The site on this target posed a mixed chemical problem: small nonpolar patches lay among charged side chains and loop backbone, so a binder had to cover hydrocarbon without stranding polar groups. The target was 2-amino-4-hydroxy-6-hydroxymethyldihydropteridine pyrophosphokinase from Verrucomicrobiae, and the binder was a helical miniprotein of 64 residues. Nothing was tested at the bench; all structures and effects on binding were model predictions.

Target sequence: MATVICPRSALVALGSNLGPSEELIHLAIDLLQKHVDARIVTSALWKTTPMDCPEGSPSFVNAAMALHANSDLDPESLLHTLLSIEAKLGRKRSGIANEPRPMDMDLIACGPHQRESTLLTLPHPRFHLRPFVLAPLSEVAPDWILPGQEKTIETLWLDMKESQSNLGLSRLT

Starting binder: MREMYAAYLAKMKALPPEDRHPYFLRIKFEVFDELKSSGEYESNPEVREEFREFLRIMVEELDQ

Co-folded model of the target and the binder:
Amino acid sequence: MATVICPRSALVALGSNLGPSEELIHLAIDLLQKHVDARIVTSALWKTTPMDCPEGSPSFVNAAMALHANSDLDPESLLHTLLSIEAKLGRKRSGIANEPRPMDMDLIACGPHQRESTLLTLPHPRFHLRPFVLAPLSEVAPDWILPGQEKTIETLWLDMKESQSNLGLSRLT
Amino acid sequence: MREMYAAYLAKMKALPPEDRHPYFLRIKFEVFDELKSSGEYESNPEVREEFREFLRIMVEELDQ
């Protein structure tokens, strides 16, 4: 049953390609749970092969969360929390390009909010083009329609699978 | 739990609070690299589960 994302809901994508990526994703989820008054639904972990990296580059581990809060979520406040968790888990701000990242947490959508600033674009402008984002999102919010989209997340994911024979993804068990 | 995890946690608790976060960042990689090089990380789900729990406890100590 298709539904428009409600003001008390949010979607967060997670990724890691440095160090103990699976453990860091679980830690990030635990830390977010401590900071938000929300029920968190998590996807399985997914492994991806980086397409634009040198041969032998570490794979990404990706996941997603759906937040179901008890009150309307503020996108800038939630972003601040995500950035603080990234820093705690070792995200470096050295300015060196293409540094591996122990933890990326991307705000994909926060209720009906739309943003277009240097700090935050909502919904995330490329989520629907990324199999490593769509696959885990389809597990936590398959029926949701995000601002600017006409299709559910599940339909976006199925269309992507139909259009490509090899997405470079495997679900971890 | 591995005895080496208890040693790392004891060392962390003995550090000044401002030194604990850099210690955590370093130890998570050192232990991970050791577990990978021994082959244990990839071959044994219980090793991964123990390591996850160790990291969770270290993060809890950062908040103290």

The binder's second helix lay against two stretches of the target, Leu18 to Pro20 and Lys88 to Gly90. Its third helix followed the target helix bearing Glu23, His26 and Leu27. Each round was compared with the working design, the best one up to that point.

Round 1 made Phe32Ser + Arg52Asn + Arg56Met. Phe32, in the second helix, had covered the target's Gly19 and Pro20, while in the third helix Arg52 had lain against Glu23 and His26, and Arg56 against Leu27. The modelled interface deteriorated sharply, and the starting design was retained. The variant could not be placed reliably on the target. Removing an aromatic ring and two positive charges near acidic residues may have cost too much, but the three effects could not be separated.

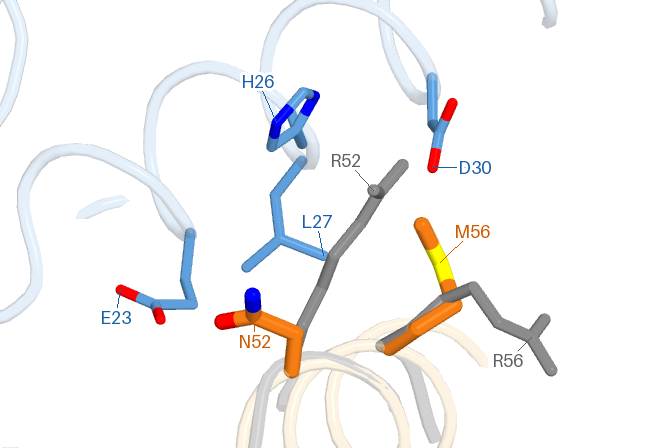
Arg52Asn and Arg56Met, laid onto the earlier pose near target Glu23, His26, Leu27 and Asp30, with old side chains gray, new ones orange and target residues blue. Each close-up shows one of several predicted models, with close polar atoms joined by dashes; the text counts only contacts that most of the models share.

Round 2 tried Phe29Ile in the second helix, where the ring had rested on target Leu18, Gly19 and Pro20. This substitution was expected to help, and it entered the working design. Ile29 only grazed Gly19 and Pro20, so added contact did not explain the gain. A smaller hydrophobic residue may have let the helix settle more easily against the loop.

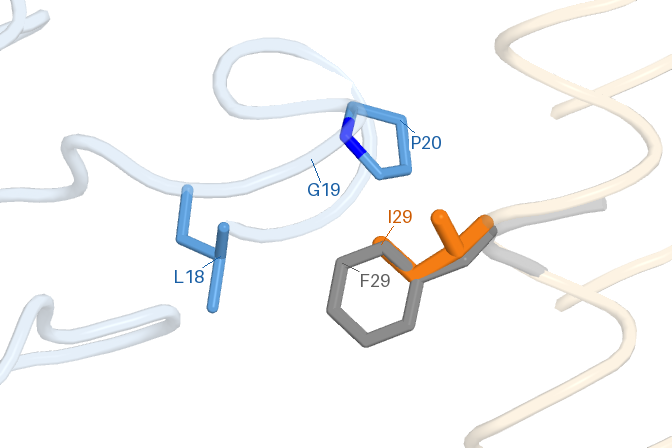
Phe29Ile beside target Leu18, Gly19 and Pro20.

In round 3, Leu55Gln replaced a third-helix leucine that had lightly touched target Pro20, Glu23 and Leu27. It was expected to hurt badly and was dropped. No dependable binding geometry emerged. Despite its light contacts, the leucine probably filled a sheltered space between the proteins, where an amide would lose water without finding hydrogen-bond partners.

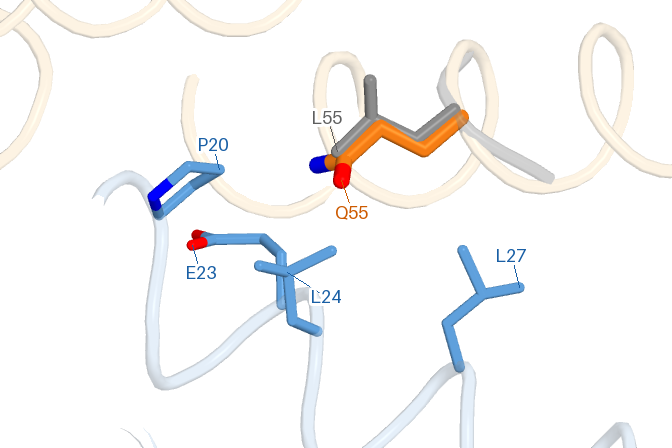
Leu55Gln, overlaid on the earlier pose, with target Pro20, Glu23, Leu24 and Leu27.

Round 4 combined His21Trp + Leu55Arg. His21, in the second helix, had hydrogen-bonded to the backbone of target Lys88, and Leu55 had brushed Pro20, Glu23 and Leu27. A large deterioration of the modelled interface ruled the pair out. The binder's position was again uncertain. A charge at 55 plausibly suffered as the amide had, although the bulky tryptophan could also have been responsible.

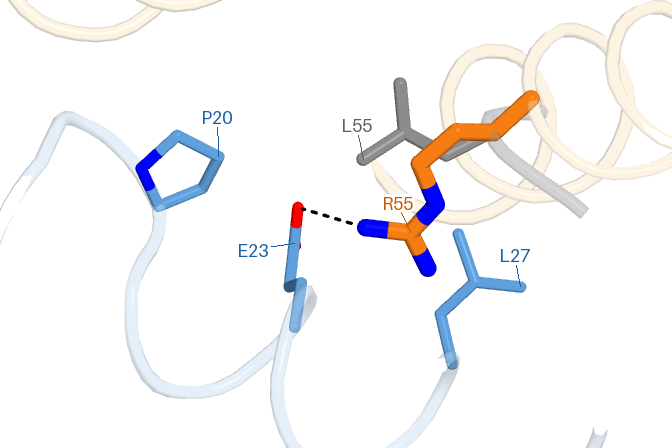
Leu55Arg near target Pro20, Glu23 and Leu27.

Round 5 introduced Leu25Met + Arg52Tyr + Arg56Lys. Leu25, in the second helix, had touched target Gly90. Arg52 had contacted Glu23 and hydrogen-bonded to His26, while Arg56 had lain on Leu27, close to the like charge of Lys34. The modelled interface improved, and all three were carried forward. Met25 reached Arg91 and Pro102 as well as Gly90. Tyr52 spread across Glu23, His26 and Leu27 and hydrogen-bonded to Asp30. Lys56 kept the Leu27 contact without the close approach to Lys34, and the binder's His21 gained a bond to the backbone of Ala87. Tyrosine seemed well suited to a helix face offering both hydrocarbon and a carboxylate, but the credit belonged to the set.

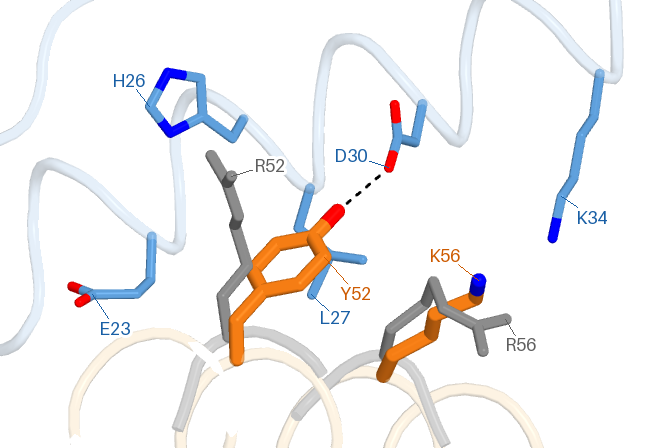
Arg52Tyr and Arg56Lys along target Glu23, His26, Leu27, Asp30 and Lys34.

Round 6 tested Phe32His, changing the ring that covered target Gly19 and Pro20. The substitution was expected to hurt, so phenylalanine stayed. His32 touched the same two residues, and the binder's Arg48 gained a salt bridge to Glu22. Glycine and proline have no polar side chains to pair with an imidazole, so the larger, more hydrophobic ring was probably the better cover.

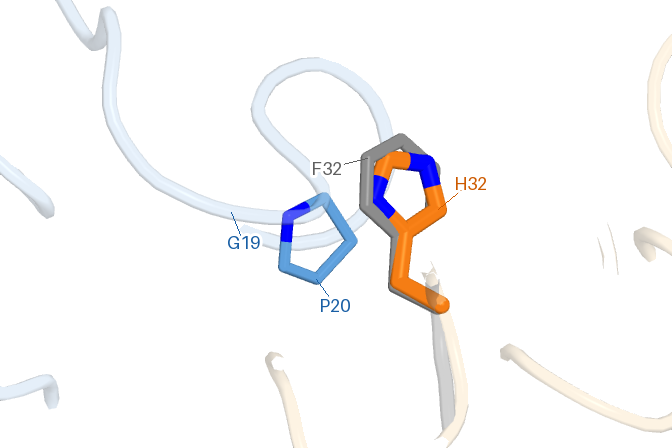
Phe32His over target Gly19 and Pro20.

Round 7 paired Lys11Glu + Met25Leu. Lys11, in the first helix, had made no lasting contact with the target, whereas Met25 had touched Gly90, Arg91 and Pro102. The modelled interface was essentially unchanged, and the working design stood. Glu11 remained clear of the target, Leu25 touched only Gly90, and the binder's Val59 lost a contact with Lys88. Methionine's extra reach apparently mattered little, suggesting that the gain in round 5 had come mainly from positions 52 and 56.

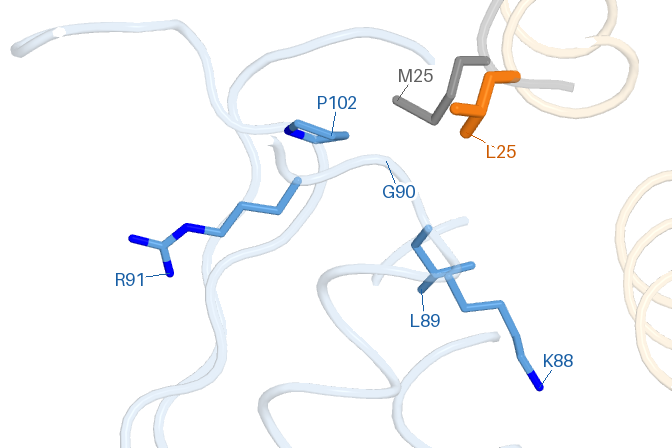
Met25Leu near target Lys88, Leu89, Gly90, Arg91 and Pro102.

For round 8 the substitutions were Tyr41Trp + Leu62Met. Tyr41, in a binder loop, had leaned on target Glu23 and hydrogen-bonded to it; Leu62, late in the third helix, had just reached Lys88. Together they were expected to hurt greatly, and neither was kept. The model found no trustworthy arrangement of the complex. Tryptophan lacks the hydroxyl and may have been unable to reproduce the bond to Glu23, though a cost from Met62 could not be excluded.

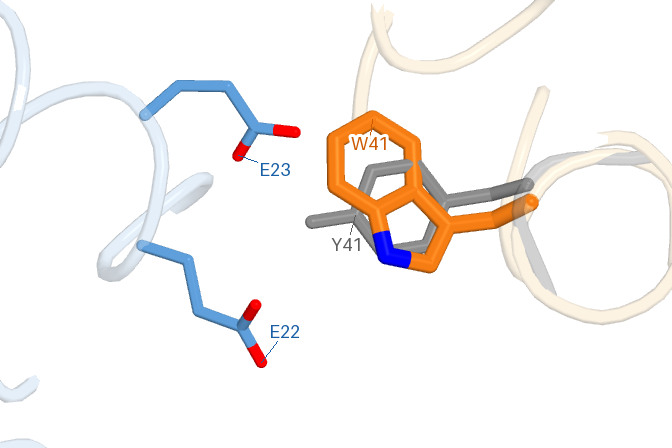
Tyr41Trp, set onto the earlier pose, near target Glu22 and Glu23.

Round 9 made His21Gln + Phe32His. His21 had touched target Lys88 and bonded to the backbone of Ala87 and Lys88, while Phe32 had covered Gly19 and Pro20. The modelled interface deteriorated severely, and the pair was discarded. Gln21 kept both hydrogen bonds but no longer nestled against Lys88, which the binder's Leu62 now contacted; His32 stayed over the loop. Since Phe32His alone had cost less, glutamine probably added to the damage, perhaps through the loss of the ring's contact.

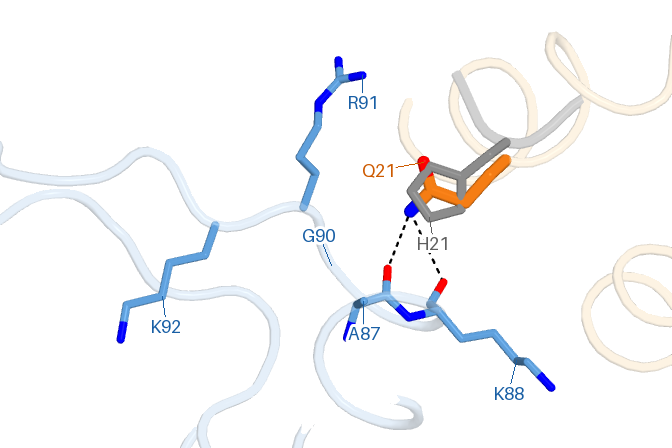
His21Gln near target Ala87, Lys88, Gly90, Arg91 and Lys92.

Round 10 tried Arg48Met in the third helix, where the arginine had made only glancing contact with target Glu23. A large loss of binding was predicted, and Arg48 was retained. The variant had no well-defined placement. So light a contact hardly explained the result, but charge acts over a distance, and the arginine may have complemented the acidic pair Glu22 and Glu23.

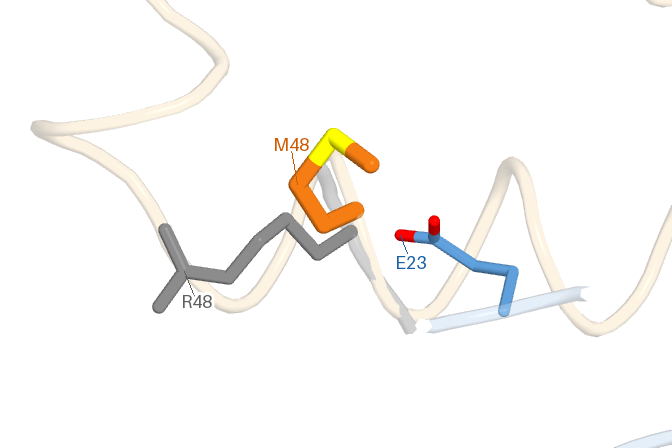
Arg48Met, superimposed on the earlier pose, beside target Glu23.

In round 11, Phe51Tyr added a hydroxyl to a third-helix ring that had sat against target Pro20 and Glu23. The modelled interface deteriorated markedly, so the working design was left alone. Tyr51 kept both contacts but made no hydrogen bond to the target, and the binder's Phe24 lost its contact with Leu89. The hydroxyl may have crowded a tight space and shifted the binder.

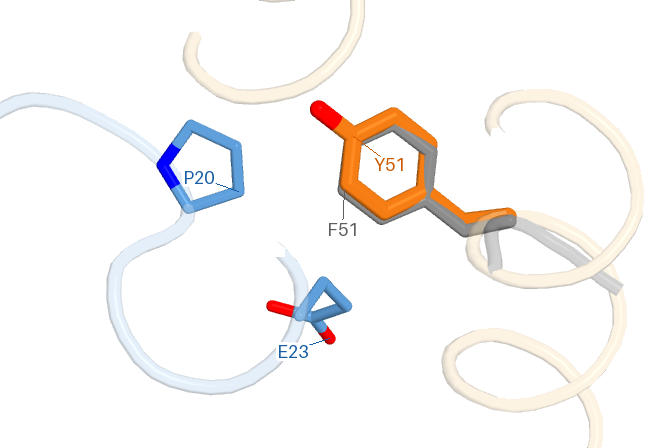
Phe51Tyr against target Pro20 and Glu23.

Round 12 made Tyr8Lys in the first helix, at a position with no persistent target contact. It was expected to make no real difference and was not adopted. Lys8 also stayed off the target, which likely explained the tolerance.

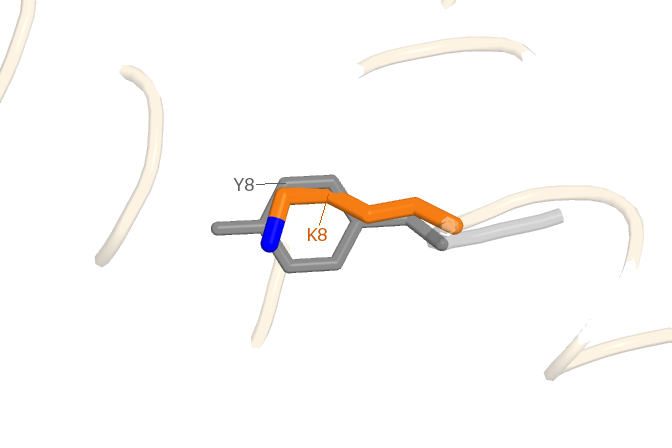
Tyr8Lys, with no target residue near enough to be drawn.

Round 13 brought Phe24Tyr + Lys28Ser to the second helix. Phe24 had rested on target Leu89, and Lys28 on target Leu24. The pair was expected to help and became part of the working design. Tyr24 kept the Leu89 contact and added a hydrogen bond to that residue's backbone, while Ser28 only skimmed Pro20. Elsewhere, the binder's Val59 traded Leu31 for Leu89, and His21 lost its nonpolar contact with Lys88. A hydroxyl with a partner, or removal of a long charged chain from a hydrophobic spot, could each have contributed.

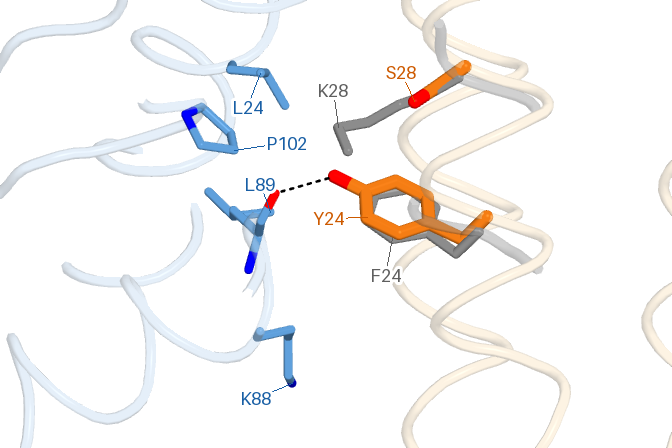
Phe24Tyr and Lys28Ser with target Leu24, Lys88, Leu89 and Pro102.

Round 14 combined Phe51Leu + Leu62Gln. Phe51 had contacted target Pro20 and Glu23, and Leu62 had grazed Lys88. The modelled interface improved, and both substitutions were kept. Leu51 touched only Glu23, and Gln62 hydrogen-bonded to the backbone of Lys88. Meanwhile the binder's His21 lost both backbone bonds, Leu55 lost contact with Glu23, and Lys56 came close to the positive Lys34. Gln62 may have taken over the anchoring role of His21, and a smaller residue at 51 fitted the crowding inferred in round 11, but neither was tested alone.

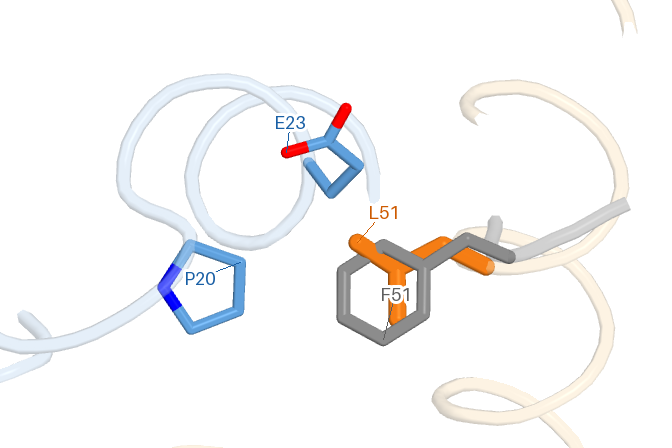
Phe51Leu beside target Pro20 and Glu23.

Round 15 made Ser28Arg + Leu55Phe + Asp63Trp. Ser28 had skimmed target Pro20, Leu55 had rested on it, and Asp63, near the binder's end, had lightly touched Lys88. The set was expected to hurt substantially and was rejected. Arg28 reached target Leu24 and Pro102 and bonded to the backbone of Leu89, Phe55 stayed on Pro20, and Trp63 met His35 and Lys88. The binder's His21, Tyr41 and Leu51 also gained contacts, but Gln62 lost its hydrogen bond, Met25 lost Pro102, and Leu51 lost Glu23. Three larger side chains may have pushed the binder out of its earlier fit.

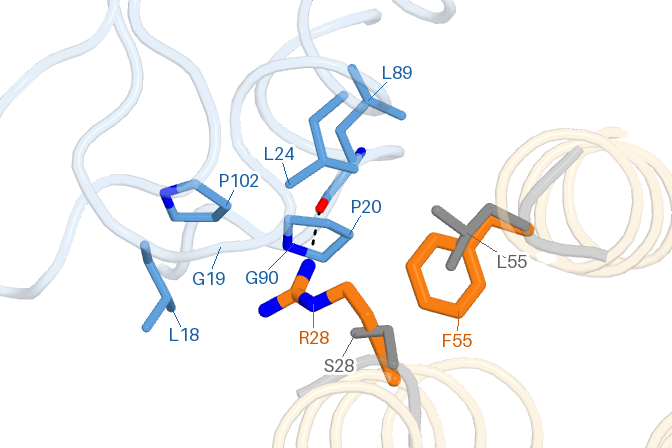
Ser28Arg and Leu55Phe among target Leu18, Gly19, Pro20, Leu24, Leu89, Gly90 and Pro102.

Round 16 tested Tyr41Asn, replacing the loop residue that lay against target Glu23 and hydrogen-bonded to it. The modelled interface deteriorated steeply, and tyrosine was kept. Asn41 made no sustained contact with the target, and a new salt bridge from the binder's Arg48 to Glu23 did not compensate. Asparagine was probably too short; together with round 8, this pointed to a need for tyrosine's particular reach and geometry.

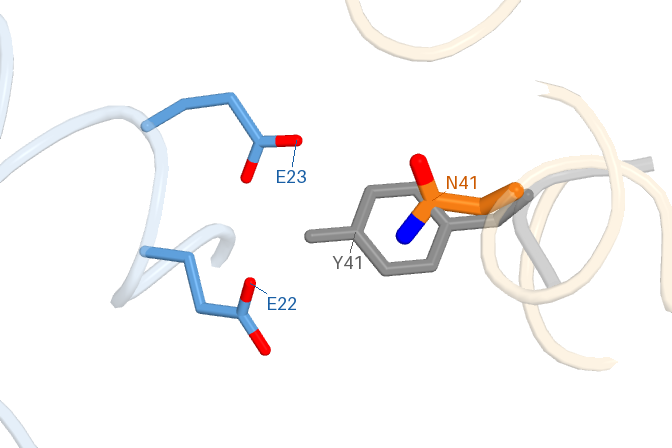
Tyr41Asn near target Glu22 and Glu23.

The best design overall came from round 14 and carried Phe24Tyr + Leu25Met + Lys28Ser + Phe29Ile + Phe51Leu + Arg52Tyr + Arg56Lys + Leu62Gln. It was predicted to bind far better than the start, with a confidently modelled interface in which Ile29 rested on target Leu18 and salt bridges joined binder Arg48 to target Glu22 and binder Glu60 to target Lys34.

Final binder: MREMYAAYLAKMKALPPEDRHPYYMRISIEVFDELKSSGEYESNPEVREELYEFLKIMVEEQDQ

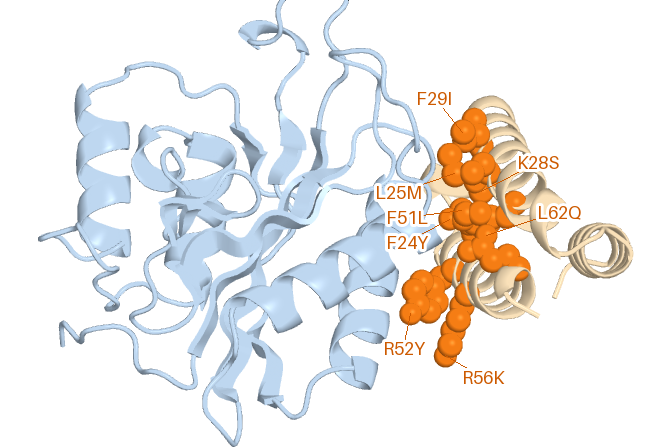
The whole final complex, with the target pale blue, the binder pale orange and side chains that differ from the start shown as orange spheres.

The predictions favored nonpolar cover for the target's Leu18 to Pro20 loop, with phenylalanine at binder position 32, isoleucine at 29 and leucine at 55. Around the target's acidic pair, they favored Tyr41 bonding to Glu23 and a positive charge at 48. Further preferences came from substitutions made in groups: Tyr52 reaching target Asp30, Tyr24 and Gln62 bonding to the backbone of target Leu89 and Lys88, and compact residues at 28 and 51. Position 25 accepted leucine or methionine, and positions 8 and 11 tolerated the changes tried. The predictions disfavored polar residues at 32 and 55, a hydroxyl on the ring at 51, loss of Tyr41 or Arg48, and several bulky additions at once, even when these made new contacts.